# Designing a minibinder for a CoA-binding protein

The target is a CoA-binding protein from Phaeovulum veldkampii.

Target sequence: MEPNDNILRGALDGAHVVAIVGLSPNPARPSYQVAQFWQGWGARIVPVNPGHAGELILGEQVWPDLAAIPAQTAVDTLDIFRRSEAVPDIVDQALVHLPQLAVIWMQLGIRHPQAAGRARARGLLVIEDRCPKIEAARLWFPGQPPTNYEV

Starting minibinder sequence: RLAERFGVDDEAGREALRSLFPSVDPRVYEFLTEEERALLAHFEELSPEERRELVKIMRAAYARSEAARQ

Co-folded model of the target and the binder:
Amino acid sequence: MEPNDNILRGALDGAHVVAIVGLSPNPARPSYQVAQFWQGWGARIVPVNPGHAGELILGEQVWPDLAAIPAQTAVDTLDIFRRSEAVPDIVDQALVHLPQLAVIWMQLGIRHPQAAGRARARGLLVIEDRCPKIEAARLWFPGQPPTNYEV
Amino acid sequence: RLAERFGVDDEAGREALRSLFPSVDPRVYEFLTEEERALLAHFEELSPEERRELVKIMRAAYARSEAARQ
């Protein structure tokens, strides 16, 4: 189920409000660097991390879970920085609480075929084991190697 | 039109390029117009919609730089 490059370009161009599960306040962490990428890409980030709920990360309030995101927030993209074992619950909560959701990214090393199948059955694009920051560079700036993100 | 509000600052613009588009060859900066350089230098002041426009500008500038290598 690997999306082709045109599908990936569409997913990246359509990302306007990106919920990031597992976003760390530590600037050295991949989740923080990818959040900066999303902001530079012209998306609003919506951080989700129960350990930092109520704090600010990159100028945005952190929510404890997907259910806590205000109902009028039109999250269209979900970016998951949690171990594969945590993915099924995150996907199930996203399907309940994010009615505008169109795209799910599971970051490098994160795969869950069964949860991805459930989301795809609901019409979502699911991208496993890939980083939107790395894919954007590959798709539009192919002369440069990906940097700053280690698996 | 946004570029009319911002002066050109090559030092800030090159730093923004390195920070925001680390995968882009720094020489792409030479393919930007003065207006585009001003937008890049003042990235922090841009709205999300304006940032999406800057991304399109950078894609086009990169394409021009690649065509020049041909």

All structures and binding changes described here are computed predictions, not laboratory measurements.

## Helix 4 and the target's D13 and tryptophans

Round 1 makes R51->K/R59->T in helix 4 of the starting design, which serves as the running best. Binder R51 hydrogen bonds to the backbone of target Q39, while binder R59 forms a salt bridge with target D13 and packs against target W41 and W140. The variant shows a large loss of predicted affinity and is set aside. The model cannot place it reliably, so its contacts are unknown. Threonine lacks the charge and reach to pair with D13, and lysine offers fewer hydrogen bond donors than arginine, so either substitution could contribute.

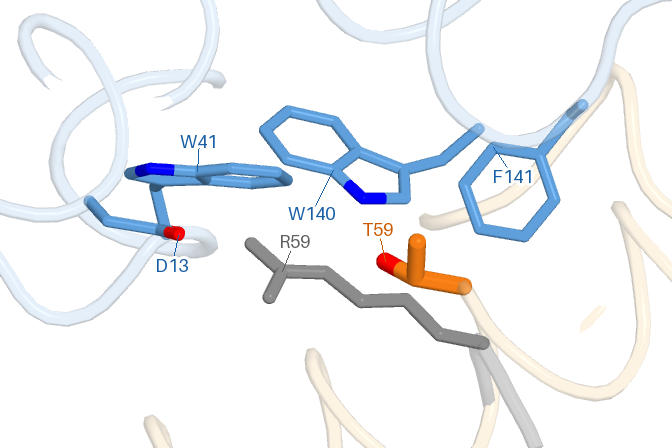
R59->T overlaid on the earlier pose near target D13, W41, W140 and F141, with the old side chain gray, the new one orange and target residues blue. Dashes in these pictures mark polar contacts in a single prediction; the text follows the consensus of the predictions, so the two can differ.

Round 2 tests R59->L/Y62->W. Along with R59, this replaces a helix 4 tyrosine that rests against target W140, F141 and P142 and hydrogen bonds to the backbone of target G143. The result is probably a much worse binder, and the running best stands. No dependable pose emerges. Leucine could in principle pack against tryptophan but cannot form a salt bridge, while the bulkier W62 may not fit where tyrosine does.

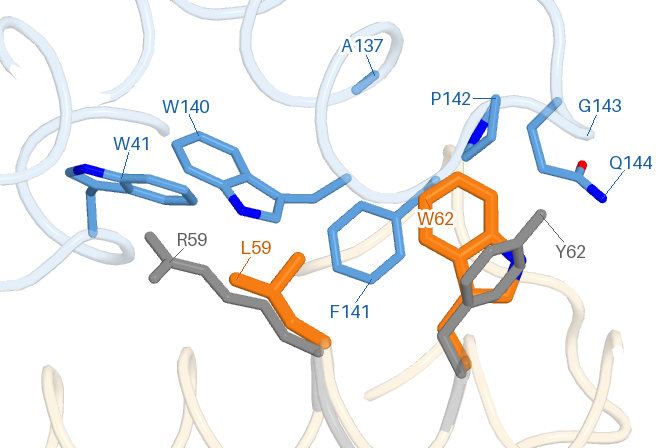
Y62->W/R59->L overlaid on the earlier pose near target W41, W140, F141, P142 and G143.

Round 3, R51->M/R59->Q, replaces the arginines that reach target Q39 and D13. The modelled interface is far less stable, and the pair is dropped. Both new side chains are fairly long and flexible, yet the binder finds no convincing placement. Length alone seems insufficient: methionine cannot donate the hydrogen bond, and glutamine has no charge to offer D13.

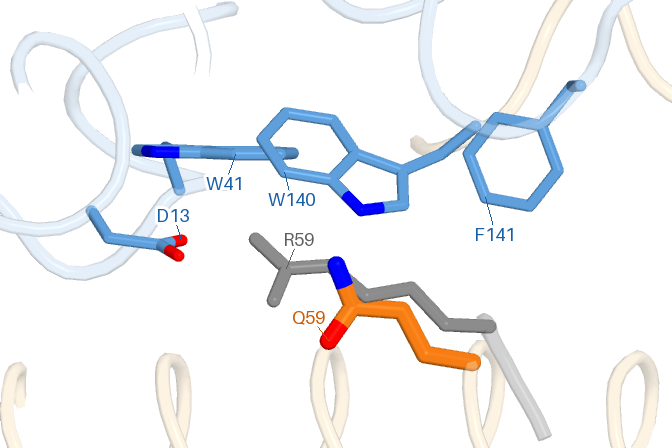
R59->Q overlaid on the earlier pose near target D13, W41, W140 and F141.

Round 4 tries S23->L/R59->E. Binder S23 lies in a loop and only grazes target A137, F141 and Q144, whereas R59 holds the salt bridge. The predicted effect on binding is strongly detrimental, so neither substitution is kept. The pose is uncertain, but glutamate would set a negative charge beside the negative D13. That repulsion is a plausible cause, although a contribution from L23 cannot be excluded.

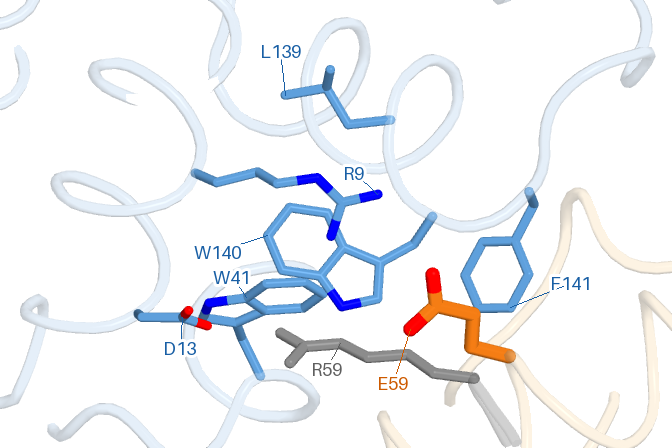
R59->E with target R9, D13, W41, L139, W140 and F141.

## Contacts around target H16 and Q39 to G42

Round 5 introduces F43->Y/R51->I. Binder F43, in helix 3, lies against target G40, next to the Q39 backbone that R51 engages. Predicted binding gets much worse, and the starting design remains the running best. There is no trustworthy structure to inspect. Tyrosine keeps the aromatic ring and adds only a hydroxyl, whereas isoleucine gives up all side-chain hydrogen bonding, which makes I51 the likelier suspect.

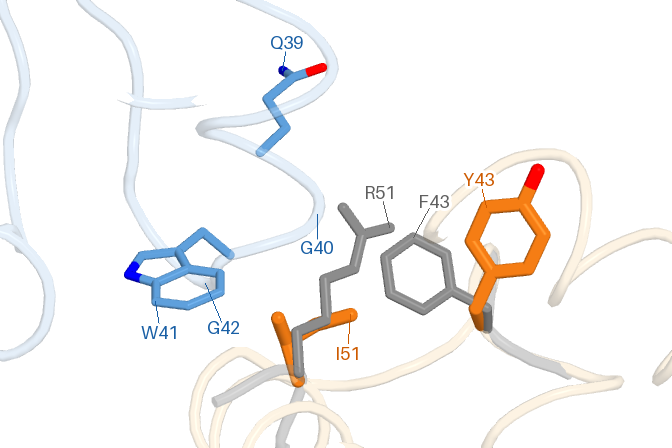
R51->I/F43->Y overlaid on the earlier pose near target Q39, G40, W41 and G42.

Round 6 makes P22->Q/R52->Q. Binder P22 is a loop residue with no lasting target contact. Binder R52, in helix 4, packs against target H16 and G42 and hydrogen bonds to the G42 backbone. Per the model, the pair severely impairs recognition of the target, and it is discarded. The binder's position becomes uncertain. Glutamine can donate hydrogen bonds but may be too short to do so while also lying against H16, and losing the proline could loosen the loop.

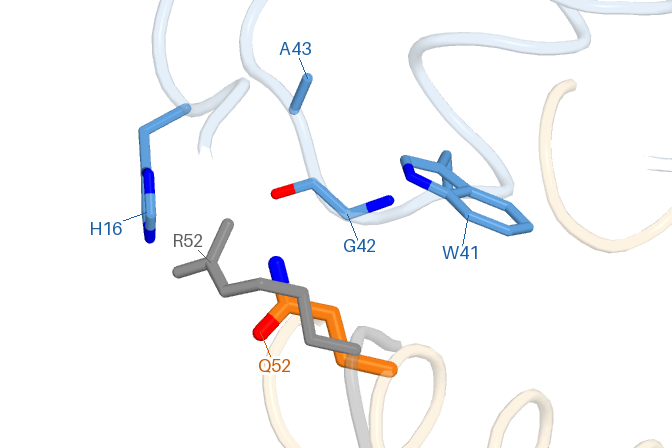
R52->Q overlaid on the earlier pose near target H16, W41, G42 and A43.

Round 7, R51->I/R52->E, changes the neighboring arginines that bond to the backbone of target Q39 and G42. Predicted affinity falls steeply, leaving the running best unchanged. No clear binding arrangement remains. Backbone carbonyls need hydrogen bond donors, and neither isoleucine nor a charged glutamate supplies one from its side chain, so both attachments are probably lost.

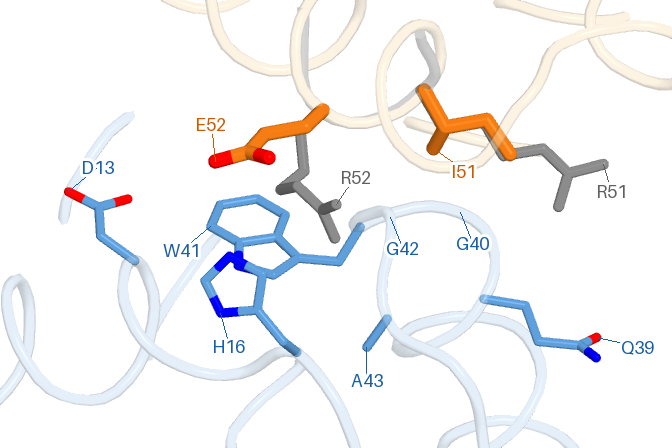
R52->E/R51->I overlaid on the earlier pose near target H16, Q39, G40, W41 and G42.

Round 8 tests P48->T/R52->F. Both original residues belong to helix 4 and touch target G42, with R52 also reaching target H16. This variant is probably a far poorer binder and is not retained. Its contacts cannot be assigned with confidence. A phenyl ring might stack on histidine, but it cannot replace the hydrogen bond to G42, and the effect of T48 is not separable.

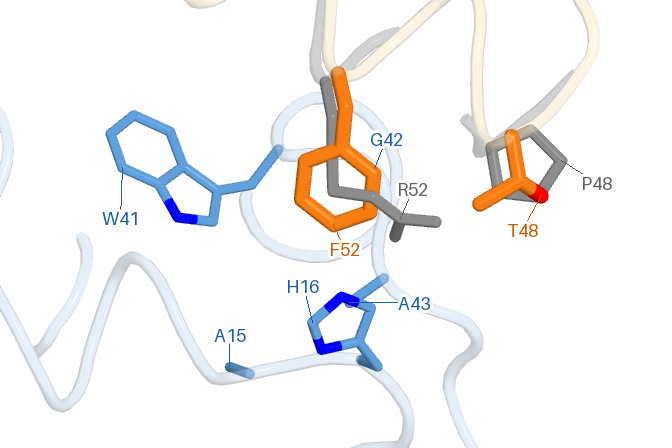
R52->F/P48->T overlaid on the earlier pose near target A15, H16, W41, G42 and A43.

Round 9 tries D25->A/R52->L, changing a loop aspartate that brushes target Q144 along with the arginine at target H16 and G42. The interface is predicted to be much less stable, and the variant is set aside. The model settles on no reliable pose. Leucine imitates the nonpolar stem of arginine without its polar tip, suggesting that packing alone does not serve here, though A25 may also matter.

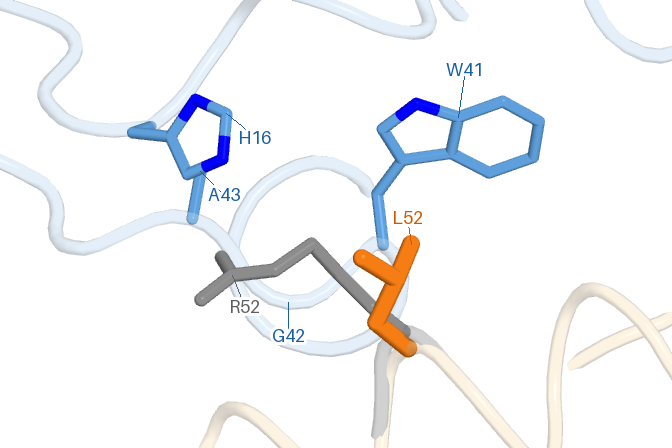
R52->L overlaid on the earlier pose near target H16, W41, G42 and A43.

Round 10, D25->L/R52->G, revisits the same light contact with target Q144 and the same bond to target G42. The computed effect on binding is highly unfavorable, so the running best holds. The complex is again poorly defined. Glycine removes the side chain that makes the contacts and tends to destabilize a helix, and leucine in the loop evidently does not compensate.

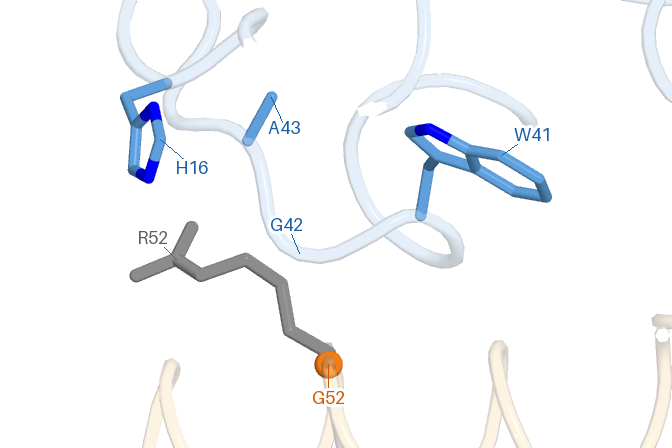
R52->G overlaid on the earlier pose near target H16, W41, G42 and A43.

Round 11 makes V24->E/R51->H. Binder V24 packs from the loop onto target F141, and R51 bonds to target Q39. Modelled binding gets far weaker, and both substitutions are dropped. Without a secure pose, two explanations remain open. Glutamate brings a charge to a nonpolar contact, and histidine may be too short to reach the Q39 backbone.

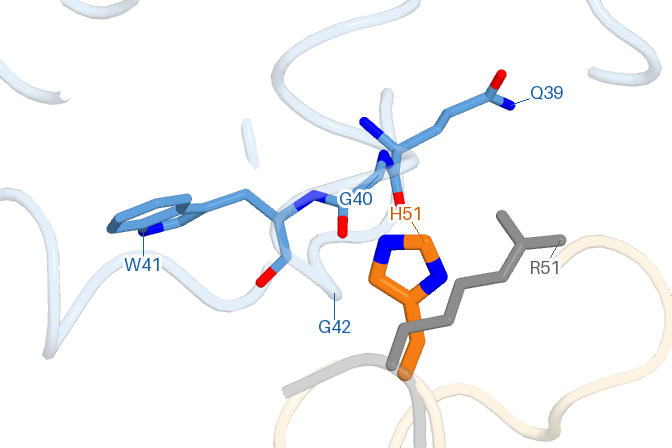
R51->H overlaid on the earlier pose near target Q39, G40, W41 and G42.

Round 12 introduces S23->A/R52->H, altering the serine that skims target A137, F141 and Q144 and the arginine that meets target H16 and G42. According to the model, recognition of the target is badly impaired, and the starting design stays the running best. No placement is convincing. Since alanine removes only a hydroxyl from a marginal contact, the shorter reach of H52 is the more likely cause. Every replacement of R52 has fared similarly, though always alongside another substitution.

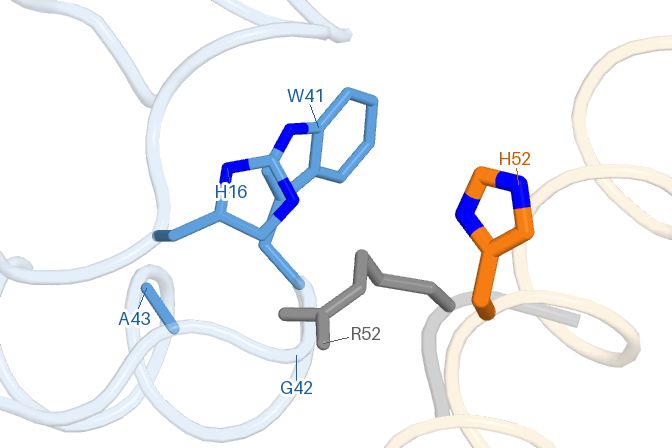
R52->H overlaid on the earlier pose near target H16, W41, G42 and A43.

## The loop and helices around target F141

Round 13 tests S23->N/M58->G. Binder S23 sits lightly against target F141 and its neighbors, while binder M58 packs onto F141 from helix 4. The variant suffers a large drop in predicted affinity and is discarded. Its pose is unresolved. G58 would remove nonpolar cover from the aromatic ring and could weaken the helix, although N23 may share responsibility.

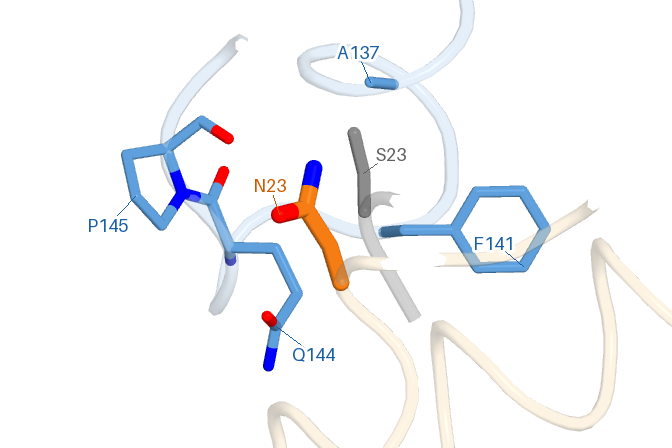
S23->N overlaid on the earlier pose near target A137, F141, Q144 and P145.

Round 14 tries S23->V/P48->N. The serine makes only glancing contact with target A137, F141 and Q144, and the proline rests on target G42. This is probably a better binder, and it becomes the running best with both substitutions. V23 packs against target A137, and N48 preserves the contact with G42. Valine may fit the small nonpolar surface of alanine more closely, but the gain could equally come from N48, for reasons the contacts do not show.

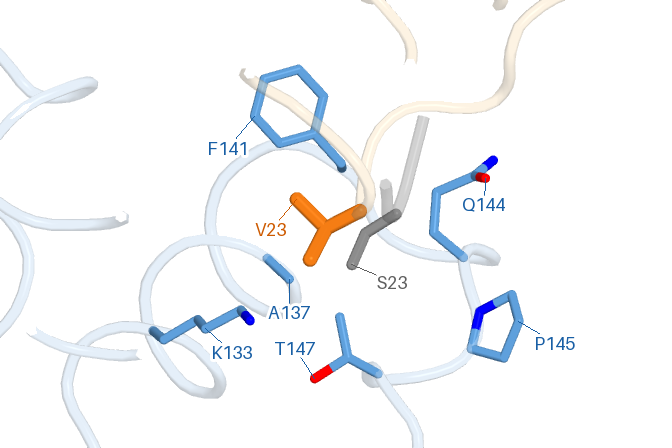
S23->V with target K133, A137, F141, Q144, P145 and T147.

Round 15 makes P22->H/R51->Y in this new background. Binder P22 now just brushes target T147, and R51 still bonds to the backbone of target Q39. The predicted interface is far less stable, so the round 14 design is retained. The model gives no dependable arrangement. Tyrosine can donate a hydrogen bond, but its rigid ring may not deliver the donor where arginine does, and H22 may alter the loop.

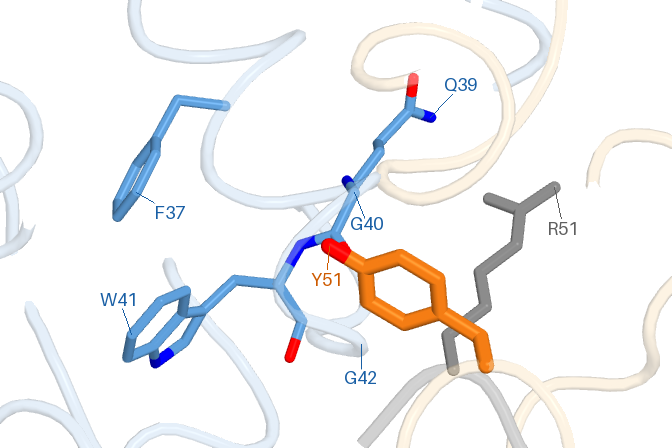
R51->Y overlaid on the earlier pose near target F37, Q39, G40, W41 and G42.

Round 16 introduces D25->P/R59->K. In the running best, binder D25 packs on target Q144 and hydrogen bonds to it through its own backbone, while R59 pairs with target D13 and touches target W140. The predicted effect on binding is favorable, and both substitutions are carried forward. P25 lacks that hydrogen bond but packs against target F141 as well as Q144. K59 keeps the salt bridge and lies against both W41 and W140. Elsewhere, binder F21 gains contact with target G40, and binder V23 with target F141.

Unlike threonine, leucine, glutamine or glutamate, lysine retains a positive charge at the end of a long nonpolar stem, which probably suits an acid flanked by tryptophans. Proline may also steady the loop, so the gain belongs to the pair.

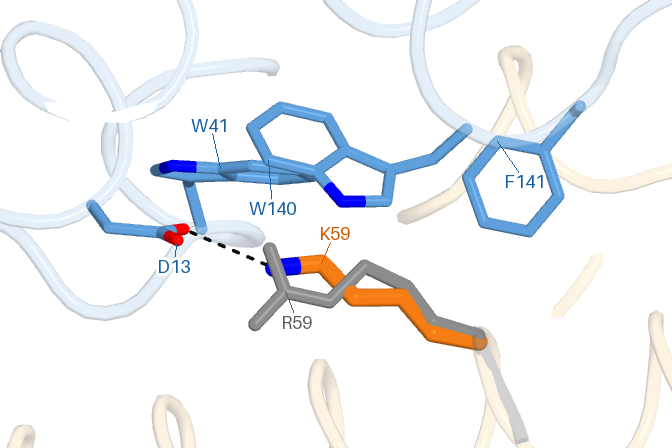
R59->K with target D13, W41, W140 and F141.

Round 17 tests K59->E/Y62->R. Binder K59 holds the salt bridge to target D13 beside the two tryptophans, and Y62 packs on target F141 and P142. Binding is expected to get much worse, and the round 16 design stands. No reliable contacts can be read. As in round 4, glutamate probably repels D13, while arginine at 62 puts a flexible, charged group where a ring covered nonpolar surface.

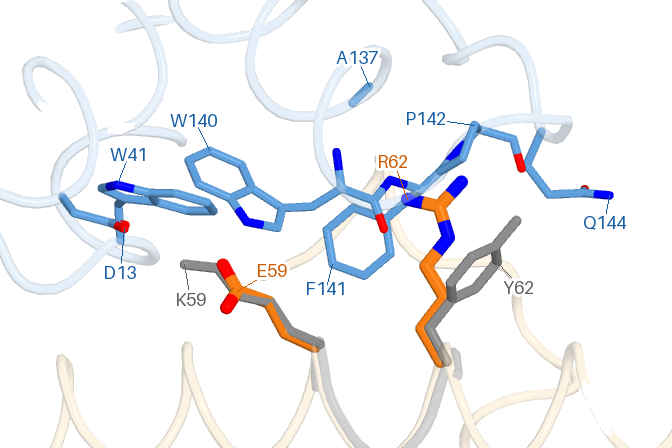
Y62->R/K59->E overlaid on the earlier pose near target D13, W41, W140, F141 and P142.

Round 18 tries V23->S/F43->W. Binder V23 by now packs against target F37, K133, A137 and F141, and F43 lies on target G40. Per the model, the pair enhances recognition of the target, making this the running best. The restored S23 only skims target A137, F141 and Q144 to P146, and W43 makes slight contact with G40. Binder F21 shifts from target G40 to F141, and the bond from binder R51 to the Q39 backbone reappears.

Both substituted positions touch the target more lightly, so their own contacts do not explain the gain. A small resettling of the binder may be responsible. Evidently the packing of V23 is dispensable in this background.

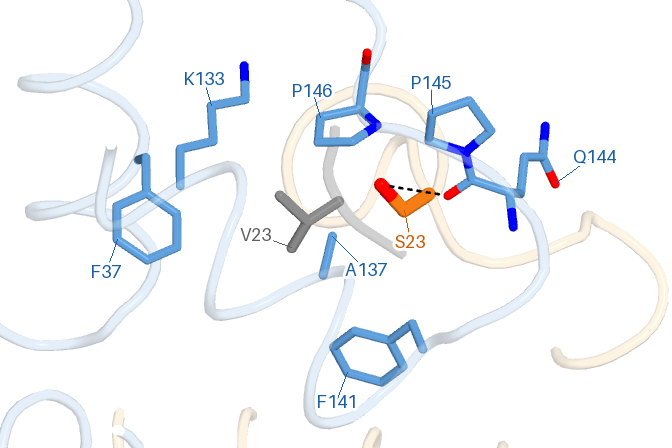
V23->S with target F37, K133, A137, F141, Q144, P145 and P146.

Round 19 makes K59->L/Y62->W. Binder K59 pairs with target D13 and packs on target W41, W140 and F141. Binder Y62 packs on target W140, F141 and P142 and hydrogen bonds to the P142 backbone. The variant shows a large loss of predicted affinity and is set aside, with no credible pose. The same two residues fail to serve in round 2, suggesting that the intervening changes do not make up for losing the positive charge, the tyrosine, or both.

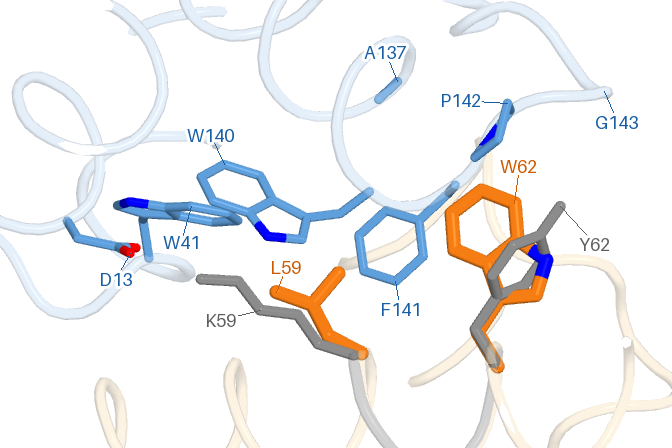
K59->L/Y62->W overlaid on the earlier pose near target D13, W41, W140, F141, P142 and G143.

## The interface as a whole

The best design overall comes from round 18 and differs from the start by D25->P/F43->W/P48->N/R59->K. It is predicted to bind far better than the starting design, and its interface is modelled with confidence.

Final sequence: RLAERFGVDDEAGREALRSLFPSVPPRVYEFLTEEERALLAHWEELSNEERRELVKIMKAAYARSEAARQ

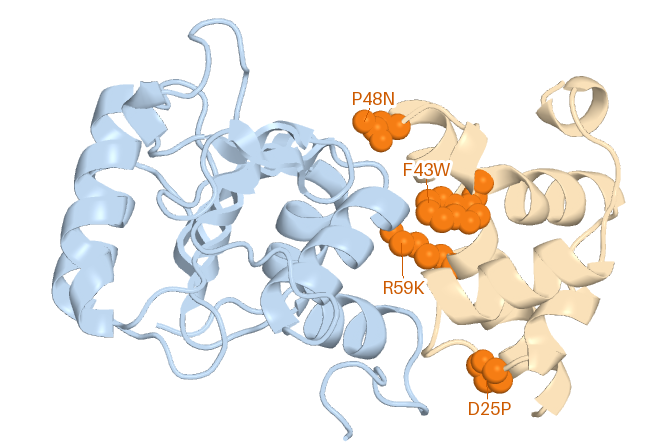
The whole final complex, with the target pale blue, the binder pale orange and side chains that differ from the start as orange spheres.

The predictions favor an interface carried mainly by binder helix 4. Position 59 calls for a long, positively charged side chain, lysine or arginine, that reaches target D13 while lying against target W41 and W140. Arginine is favored at 51 and 52, where it hydrogen bonds to the target backbone at Q39 and G42, with R52 also packing on target H16. Binder N48 adds contact with target G42.

Nonpolar packing completes the site. Binder V55 rests on target W41, binder F21 and V24 cover target F141, and binder Y62 spans target W140 to P142 while bonding to the backbone. Binder positions 23, 25, 43 and 48 allow some variation, with P25, W43 and N48 favored in combination.

The predictions argue against neutral or acidic residues at 59 and against replacing R51 or R52. More tentatively, they disfavor a charge at 24, glycine at 58, and tryptophan or arginine at 62. Because every round changes two residues, these preferences are inferences, firmest where different pairings point the same way.